# Substitutions in a nanobody against a DUF6894 domain protein

The target is a DUF6894 domain-containing protein from Nitrobacteraceae.

Target sequence: MPRYFFHVHNVEPSIDTQGEELPDDEAAWREATSYAGALFKDIDGRFRPGQEWSLEVMNETRKPIFFIHVGSRRKK

Starting nanobody, numbered sequentially along the chain: QLQLVESGGGLVQAGGSMRLSCAASGTSNFISMGWHRQAPGKQRELVAKIWDGEAYYDDSVKGRFTISRDNTKNTVYLQMNSLKVEDTAVYYCAALAISGHLRLYWGQGTQVTVSS

Computed backbone of the complex, before any changes:
């Protein structure tokens, strides 16, 4: 099975050096959305307006294939 | 292969200070790093966490404890001041990362005992 890598980017990147074997790109996308939800839960309301983070999925040749960006802003 | 190693625990008198350290082995930066504690007969609870450079504290330790992180050493510190007998617990370093899977990594724990 192909191997996929899930990197979290904020002020400093958190690099997934092990990766995970998944059947295909659609499975990797589902995993990425699940991780994004869990990261929001871990933040537990501590995410301040103006902060951002992203989750990047790379395939086993280290090519980026999906990107989830979470940004926030305070509006007047 | 990702391991968290705690140090700095021990016995201290009430009102005293103590500094805990937690060094992470491995090459990844963690999404968040922090400290939890477990008193006898109680569940493990969050004490302090750093997420994206921001520090968060349980209300019971605000103003007395300070968490800091040295990303160049992958190390987190907990400075504990004005210690109370109620702070007696095993303190665990914890770190969140994706390494194959999203996982919360735990240290072995270090005993902090505050005597009156």
């Amino acid at each position: 099975m192909p191997r996929y890598f899930f990197h979290v980017h904020n002020v400093e990147p958190s690099i997934d050096t092990q990766g995970e074997e998944l059947p295909d790109d659609e499975a990797a996308w589902r995993e990425a959305t699940s991780y994004a939800g869990a990261l929001f839960k871990d933040i537990d309301g501590r995410f301040r307006p103006g902060q951002e983070w992203s989750l990047e999925v790379m395939n086993e040749t280290r090519k980026p294939i999906f990107f989830i960006h979470v940004g926030s802003r305070r509006k007047k | 292969q990702l391991q968290l190693v705690e140090s700095g625990g021990g016995l201290v008198q009430a009102g005293g200070s103590m500094r805990l350290s937690c060094a992470a082995s491995g090459t990844s930066n963690f999404i968040s790093m922090g400290w939890h504690r477990q008193a006898p007969g109680k569940q493990r609870e969050l004490v302090a966490k750093i997420w994206d450079g921001e520090a968060y504290y349980d209300d019971s330790v605000k103003g007395r404890f300070t968490i800091s992180r040295d990303n160049t050493k992958n190390t987190v510190y907990l400075q504990m001041n004005s210690l109370k007998v109620e702070d007696t617990a095993v303190y665990y370093c914890a770190a969140l990362a994706i390494s194959g899977h999203l996982r919360l990594y735990w240290g072995q724990g270090t005993q902090v005992t505050v005597s009156s």

All structures are computer models, and the effects on binding are predicted from them rather than measured.

## CDR3 beside target Q18

The first candidate carries the binder substitution S99H, which is predicted to be helpful. The serine hydrogen-bonds to target Q18, whereas the histidine rests against it, perhaps benefiting from the broader surface of its ring. Elsewhere, binder N29 gains contact with target E12, and binder D52 gains a hydrogen bond to target Q51. This candidate becomes the parent, the best design so far, on which further substitutions are made and judged.

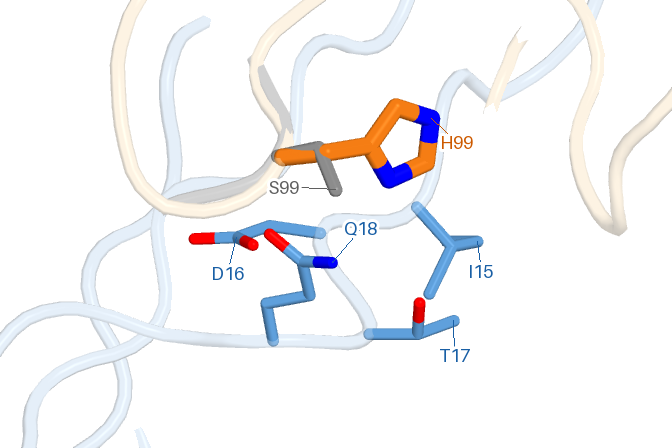
S99H beside target I15, D16, T17 and Q18, with the old side chain gray, the new one orange and target residues blue. Each close-up shows one of several predicted models, with close polar atoms joined by dashes; the text goes by what most predictions agree on, which may be fewer bonds.

## CDR1 and its neighboring loops

N29T, in CDR1, is expected to hurt greatly. In the parent, N29 lies against target E12 and hydrogen-bonds to it, while its backbone bonds to target S14. The shorter, branched threonine may not reach E12, but the candidate cannot be placed reliably on the target, so its contacts are unknown. The parent is kept.

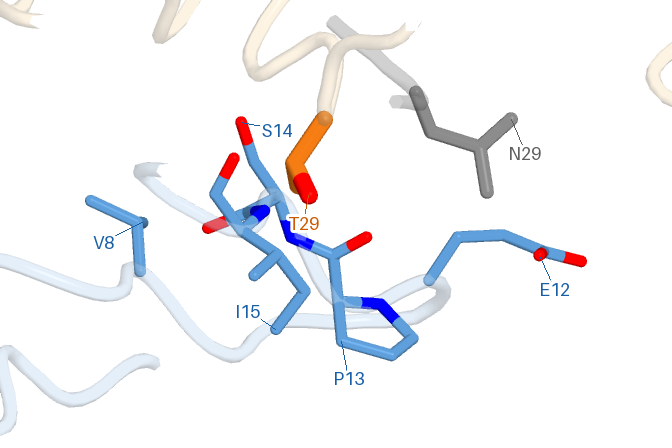
N29T laid onto the parent's pose, near target E12, P13 and S14.

Combining S28T with N29R also has a strongly negative predicted effect. Binder S28 touches target I15 and hydrogen-bonds to its backbone, next to the contacts of binder N29 with target E12 and S14. An added methyl group and a long arginine could crowd this loop, but no dependable complex emerges and neither substitution can be blamed alone. Both are dropped.

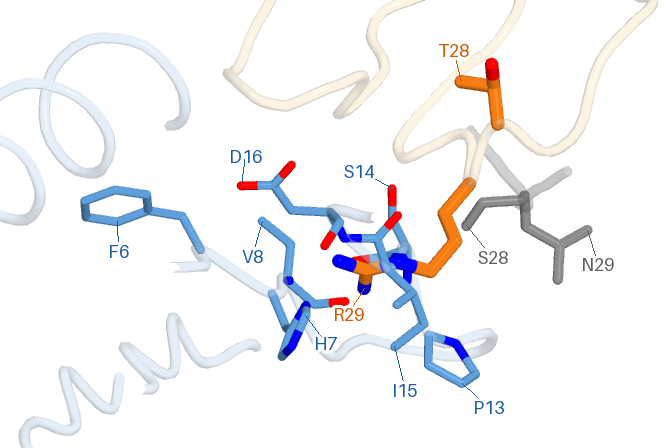
S28T and N29R laid onto the parent's pose, near target P13, S14, I15 and D16.

The I31S candidate is expected to be a much weaker binder and is set aside. The isoleucine sits against target V8 and L39, a hydrophobic patch spanning a strand and a helix. With serine, the binding geometry becomes uncertain, plausibly because a small polar side chain leaves that patch uncovered.

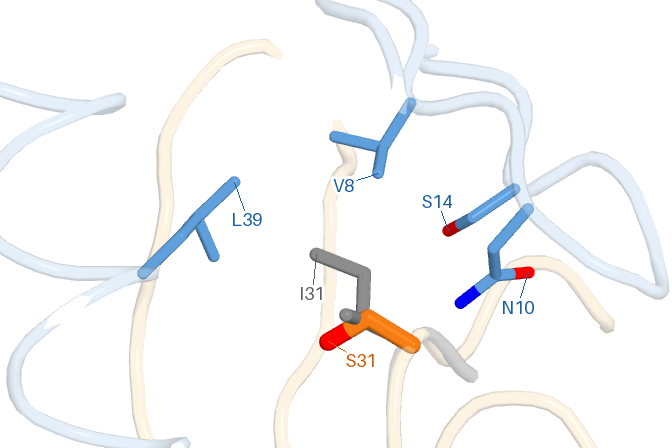
I31S laid onto the parent's pose, with target V8, N10, S14 and L39.

Together, F30L, W51T and H99N are predicted to be very harmful. Binder F30 only grazes target S14 and binder H99 leans on target Q18, while binder W51, in CDR2, nestles against target I43, F47 and W53. Removing the large indole from that hydrophobic cluster is a likely cause, although it is not tested separately and the new contacts are unresolved. The parent stands.

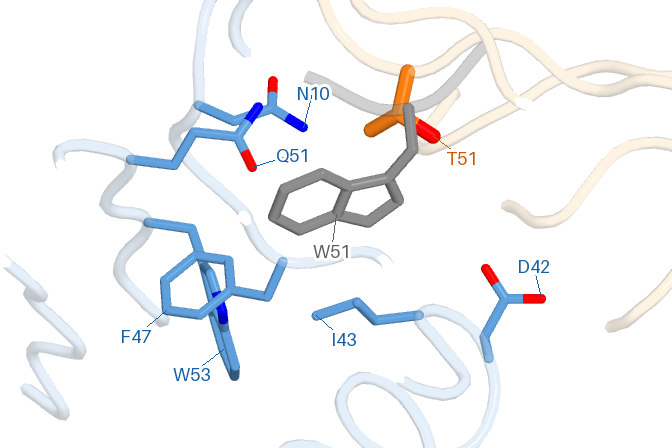
W51T laid onto the parent's pose, with target I43, F47 and W53.

I31L, K49Q and H99Q are jointly expected to hurt severely and are not retained. In the parent, K49 forms a salt bridge with target D42 and hydrogen-bonds to its backbone, despite the nearby positive charge of target R46. Neutral glutamine would remove both the repulsion and the salt bridge. The other substitutions reshape side chains facing target V8, L39 and Q18, and without a trustworthy model of the complex the cause remains open.

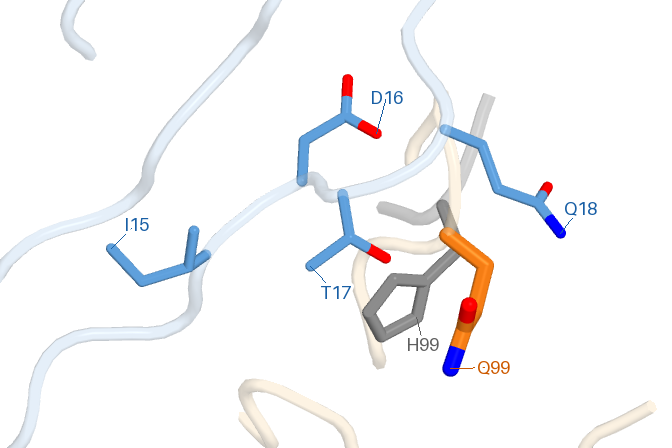
H99Q laid onto the parent's pose, beside target I15 to Q18.

## The target loop from N10 to Q18

The predicted effect of D52G, in CDR2, is positive. The aspartate contacts target N10 and V11 and hydrogen-bonds to target Q51 and the V11 backbone. Glycine only brushes these residues, and binder N29 also loses its packing against target E12. Lost contacts do not explain a gain, though glycine may let the backbones approach without burying a charge. D52G is carried forward.

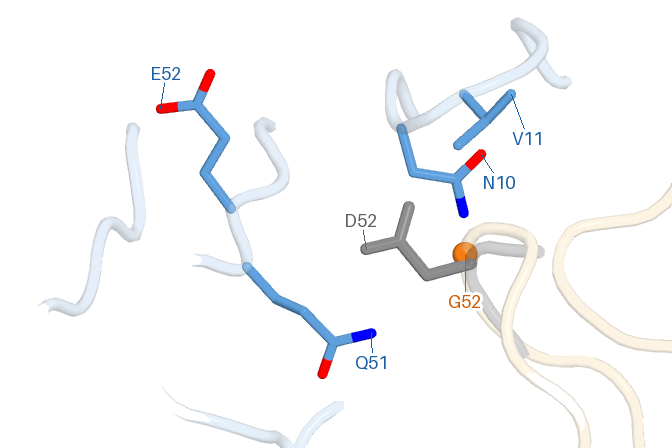
D52G with target N10, V11, Q51 and E52.

A candidate pairing N29T with H99G is expected to be a weaker binder. Binder position 29 trades its backbone hydrogen bond to target S14 for packing against S14 and I15 and a bond to the I15 backbone. Binder position 99 gives up its own bond to that backbone and its packing against target Q18, bonding instead to target Y35 through its main chain.

CDR2 gains contacts along target N10 to E12, but binder S28 and Y56 lose hydrogen bonds to the target backbone, and binder I98 leaves target F6. The losses may outweigh the gains, and the parent is unchanged.

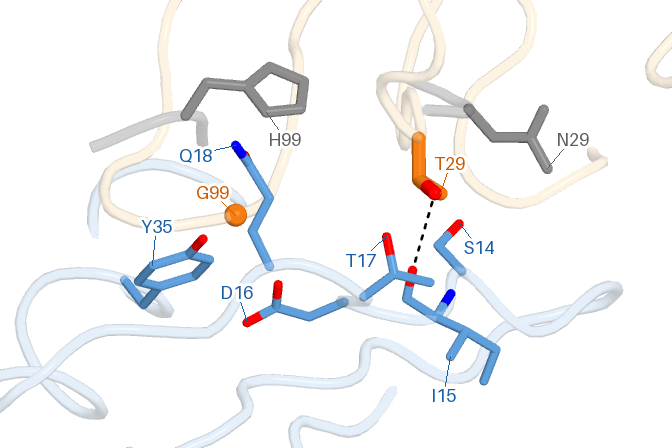
N29T and H99G, with the parent laid onto the new pose, near target S14, I15, Q18 and Y35.

## CDR2 and the region around target R46

Y56L with R103H is expected to help. Binder Y56 lies against target R46 and hydrogen-bonds to its backbone and to target Q51. Leucine gives up those bonds but contacts both target R46 and F47, suggesting that a nonpolar side chain suffices here. Binder L46 now meets target R46, and binder W51 gains packing and a backbone hydrogen bond with target N10, while binder S28 loses its bond to target I15.

Binder position 103 has no persistent target contact before or after, but its contribution cannot be separated. Both substitutions enter the parent.

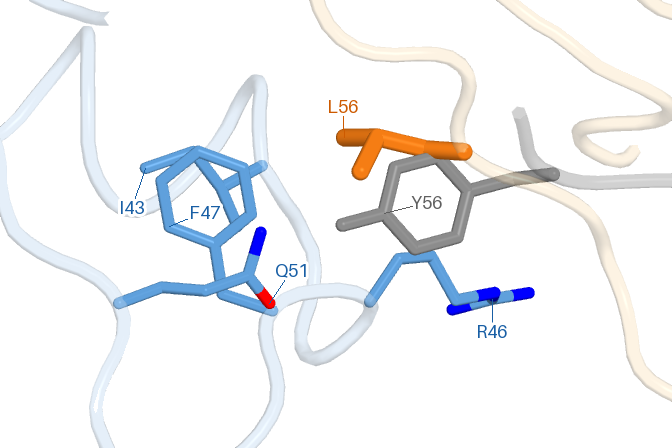
Y56L with target I43, R46, F47 and Q51.

G52Y together with D58L is predicted to be highly harmful. In this parent, the G52 backbone hydrogen-bonds to target N10 and to the backbone of target V11 and E12, while binder D58 forms a salt bridge with target R46. Tyrosine could obstruct the close backbone pairing, and leucine cannot supply the charge. No credible bound arrangement is found, and the pair is discarded.

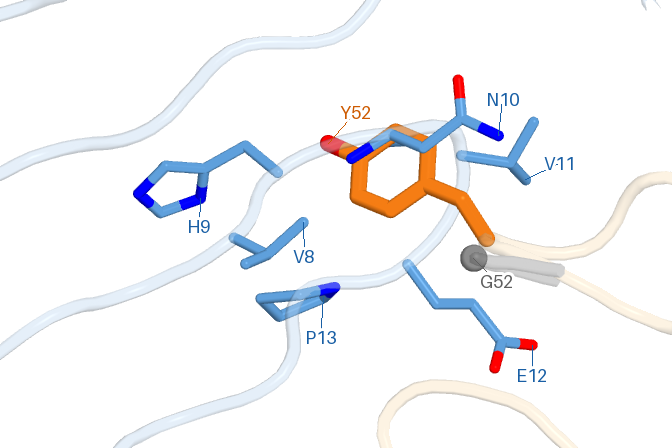
G52Y laid onto the parent's pose, beside target N10, V11 and E12.

## CDR1, CDR3 and the target helix

N29T alone, now on the updated parent, has a negative predicted effect and is not adopted. The backbone hydrogen bond to target S14 gives way to simple packing. Binder L56 gains contact with target I43, but binder W51 and L56 both lose target F47, and binder I98 loses target D16. A small CDR1 change thus appears to shift the other loops.

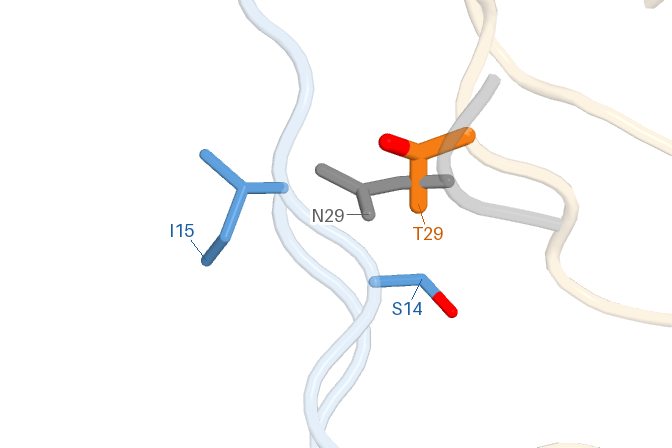
N29T beside target S14 and I15.

The CDR3 substitutions G100N and L102K are together expected to hurt. Binder G100 skims target D16, Q18 to E20 and Y35, whereas asparagine makes no lasting contact. Binder L102 rests on target Y35, whereas lysine only grazes target E31 and S34. Binder H99 and H101 pick up contacts, but binder N29, W51 and G52 lose some. Giving up a hydrophobic partner for the target Y35 ring may contribute, and neither substitution is kept.

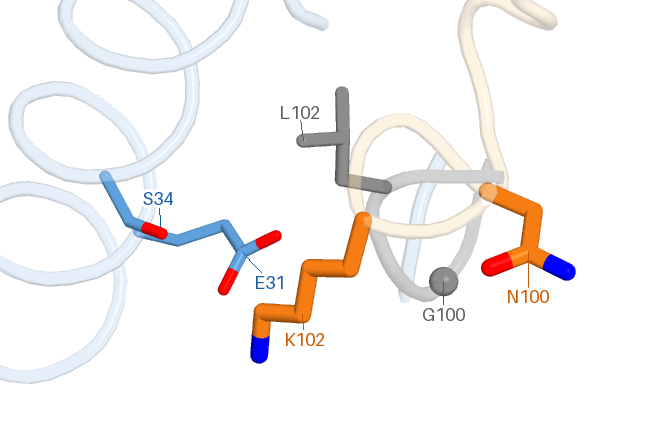
G100N and L102K, with the parent laid onto the new pose, near target E31 and S34.

With N29T and K49H, the candidate is expected to be a far weaker binder, so the parent remains. The original residues provide the backbone hydrogen bond to target S14 and the salt bridge and hydrogen bond to target D42, and their replacements cannot be positioned with confidence. N29T alone is less damaging on this parent, which implicates K49H or the combination. Histidine, shorter and mostly neutral, is probably a poor substitute for lysine opposite an aspartate.

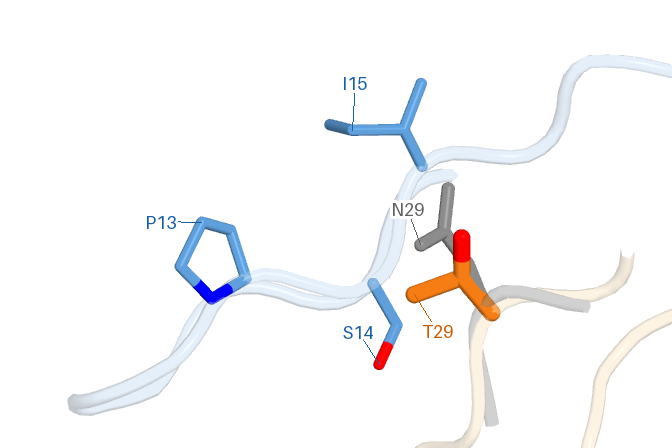
N29T beside target P13, S14 and I15.

The combination of N29T, H99G and H101G is predicted to be helpful. Binder T29 replaces the backbone bond to target S14 with packing against S14 and I15 and a hydrogen bond to the I15 backbone. Binder positions 99 and 101 touch the target only lightly, as histidine or glycine, but G100 between them gains a backbone-to-backbone hydrogen bond with target G19. Packing against target F47 and V11 is reduced.

A run of glycines may let CDR3 bend into this pairing. The earlier N29T and H99G candidate lacks H101G but also has a different parent, so no single substitution earns the credit. All three are carried forward.

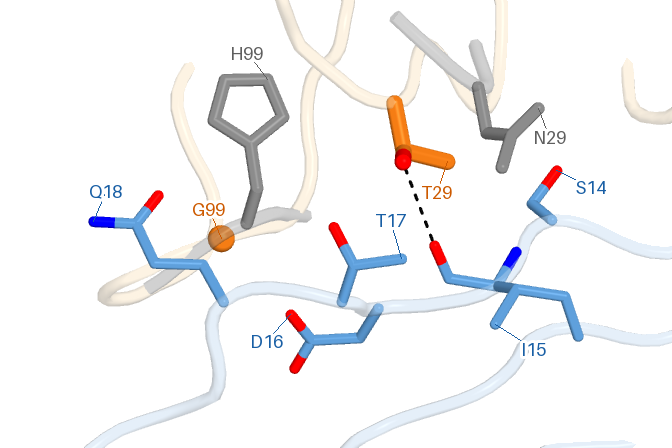
N29T and H99G along target S14 to Q18.

G101A has a strongly negative predicted effect and is rejected. Both glycine and alanine make only glancing contact with target E20 and Y35, so local contacts do not explain the result. Farther away, binder T29 loses packing against target S14, binder I98 leaves target Y35, and binder K73 loses its salt bridge with target E12, although binder Y57 gains a backbone bond to target R46. This particular loop shape may depend on glycine, even though earlier parents accommodate histidine here.

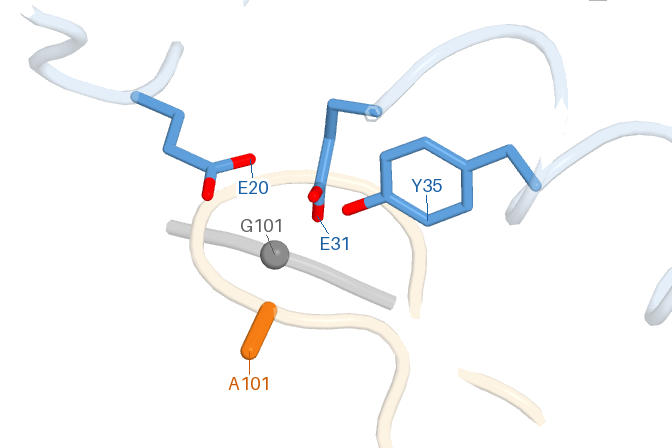
G101A with target E20, E31 and Y35.

I31T, K49N and L96I are together predicted to be very harmful. Binder T31 retains contact with target V8 and L39 and adds hydrogen bonds to target S14 and Y35. Binder position 96 extends its packing from target D42 to Y35 and L39. Binder N49 hydrogen-bonds to target D42 and R46 but cannot preserve the lysine's salt bridge.

Other contacts appear along the helix, yet binder D58 loses its salt bridge with target R46, and hydrogen bonds from binder W51 to target D42 and binder E54 to target N10 disappear. The added contacts apparently do not compensate for the lost charge pairs, though the individual effects are unresolved. The parent is retained.

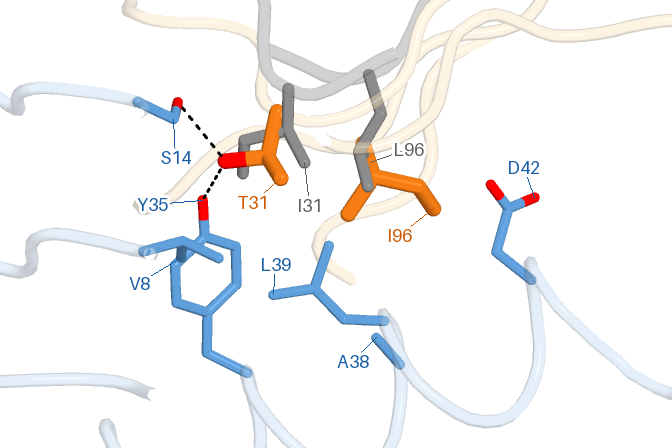
I31T and L96I with target V8, S14, Y35, L39 and D42.

## The whole interface

The best design is the candidate that adds N29T, H99G and H101G. Relative to the starting nanobody it carries N29T, D52G, Y56L, S99G, H101G and R103H. Its interface is modelled with confidence, and it is expected to be a much stronger binder.

Final sequence: QLQLVESGGGLVQAGGSMRLSCAASGTSTFISMGWHRQAPGKQRELVAKIWGGEALYDDSVKGRFTISRDNTKNTVYLQMNSLKVEDTAVYYCAALAIGGGLHLYWGQGTQVTVSS

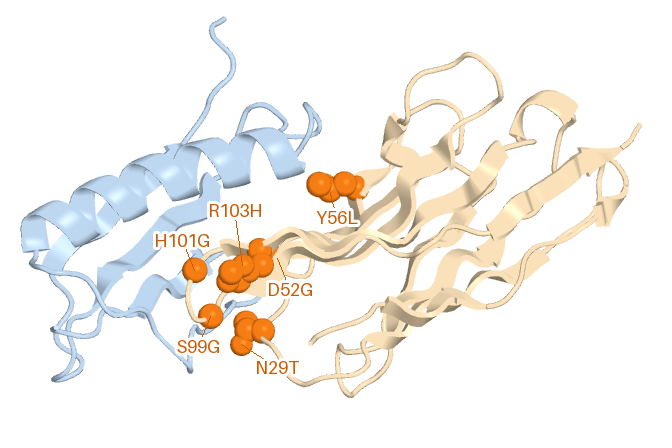
The final complex, with the target pale blue, the binder pale orange and side chains that differ from the start as orange spheres.

The predictions favor a hydrophobic center, with binder I31 against target V8 and L39, and the large aromatic binder W51 against target L39, I43 and W53. Aliphatic side chains extend it: binder L56 meets target I43 and R46, and binder I98 and L102 cover target Y35. Complementary charges surround this center, with binder K49, D58 and K73 opposite target D42, R46 and E12, respectively.

Along the target loop from N10 to E20, the predictions favor backbone pairing, with glycine at binder positions 52 and 99 to 101. Threonine at binder position 29 is favored only in the design that also has that CDR3 glycine run. They disfavor serine at binder position 31 and alanine at 101 within the run. On the less direct evidence of combined substitutions, they also argue against shrinking binder W51, adding bulk at binder G52, or removing the charges of binder K49 and D58.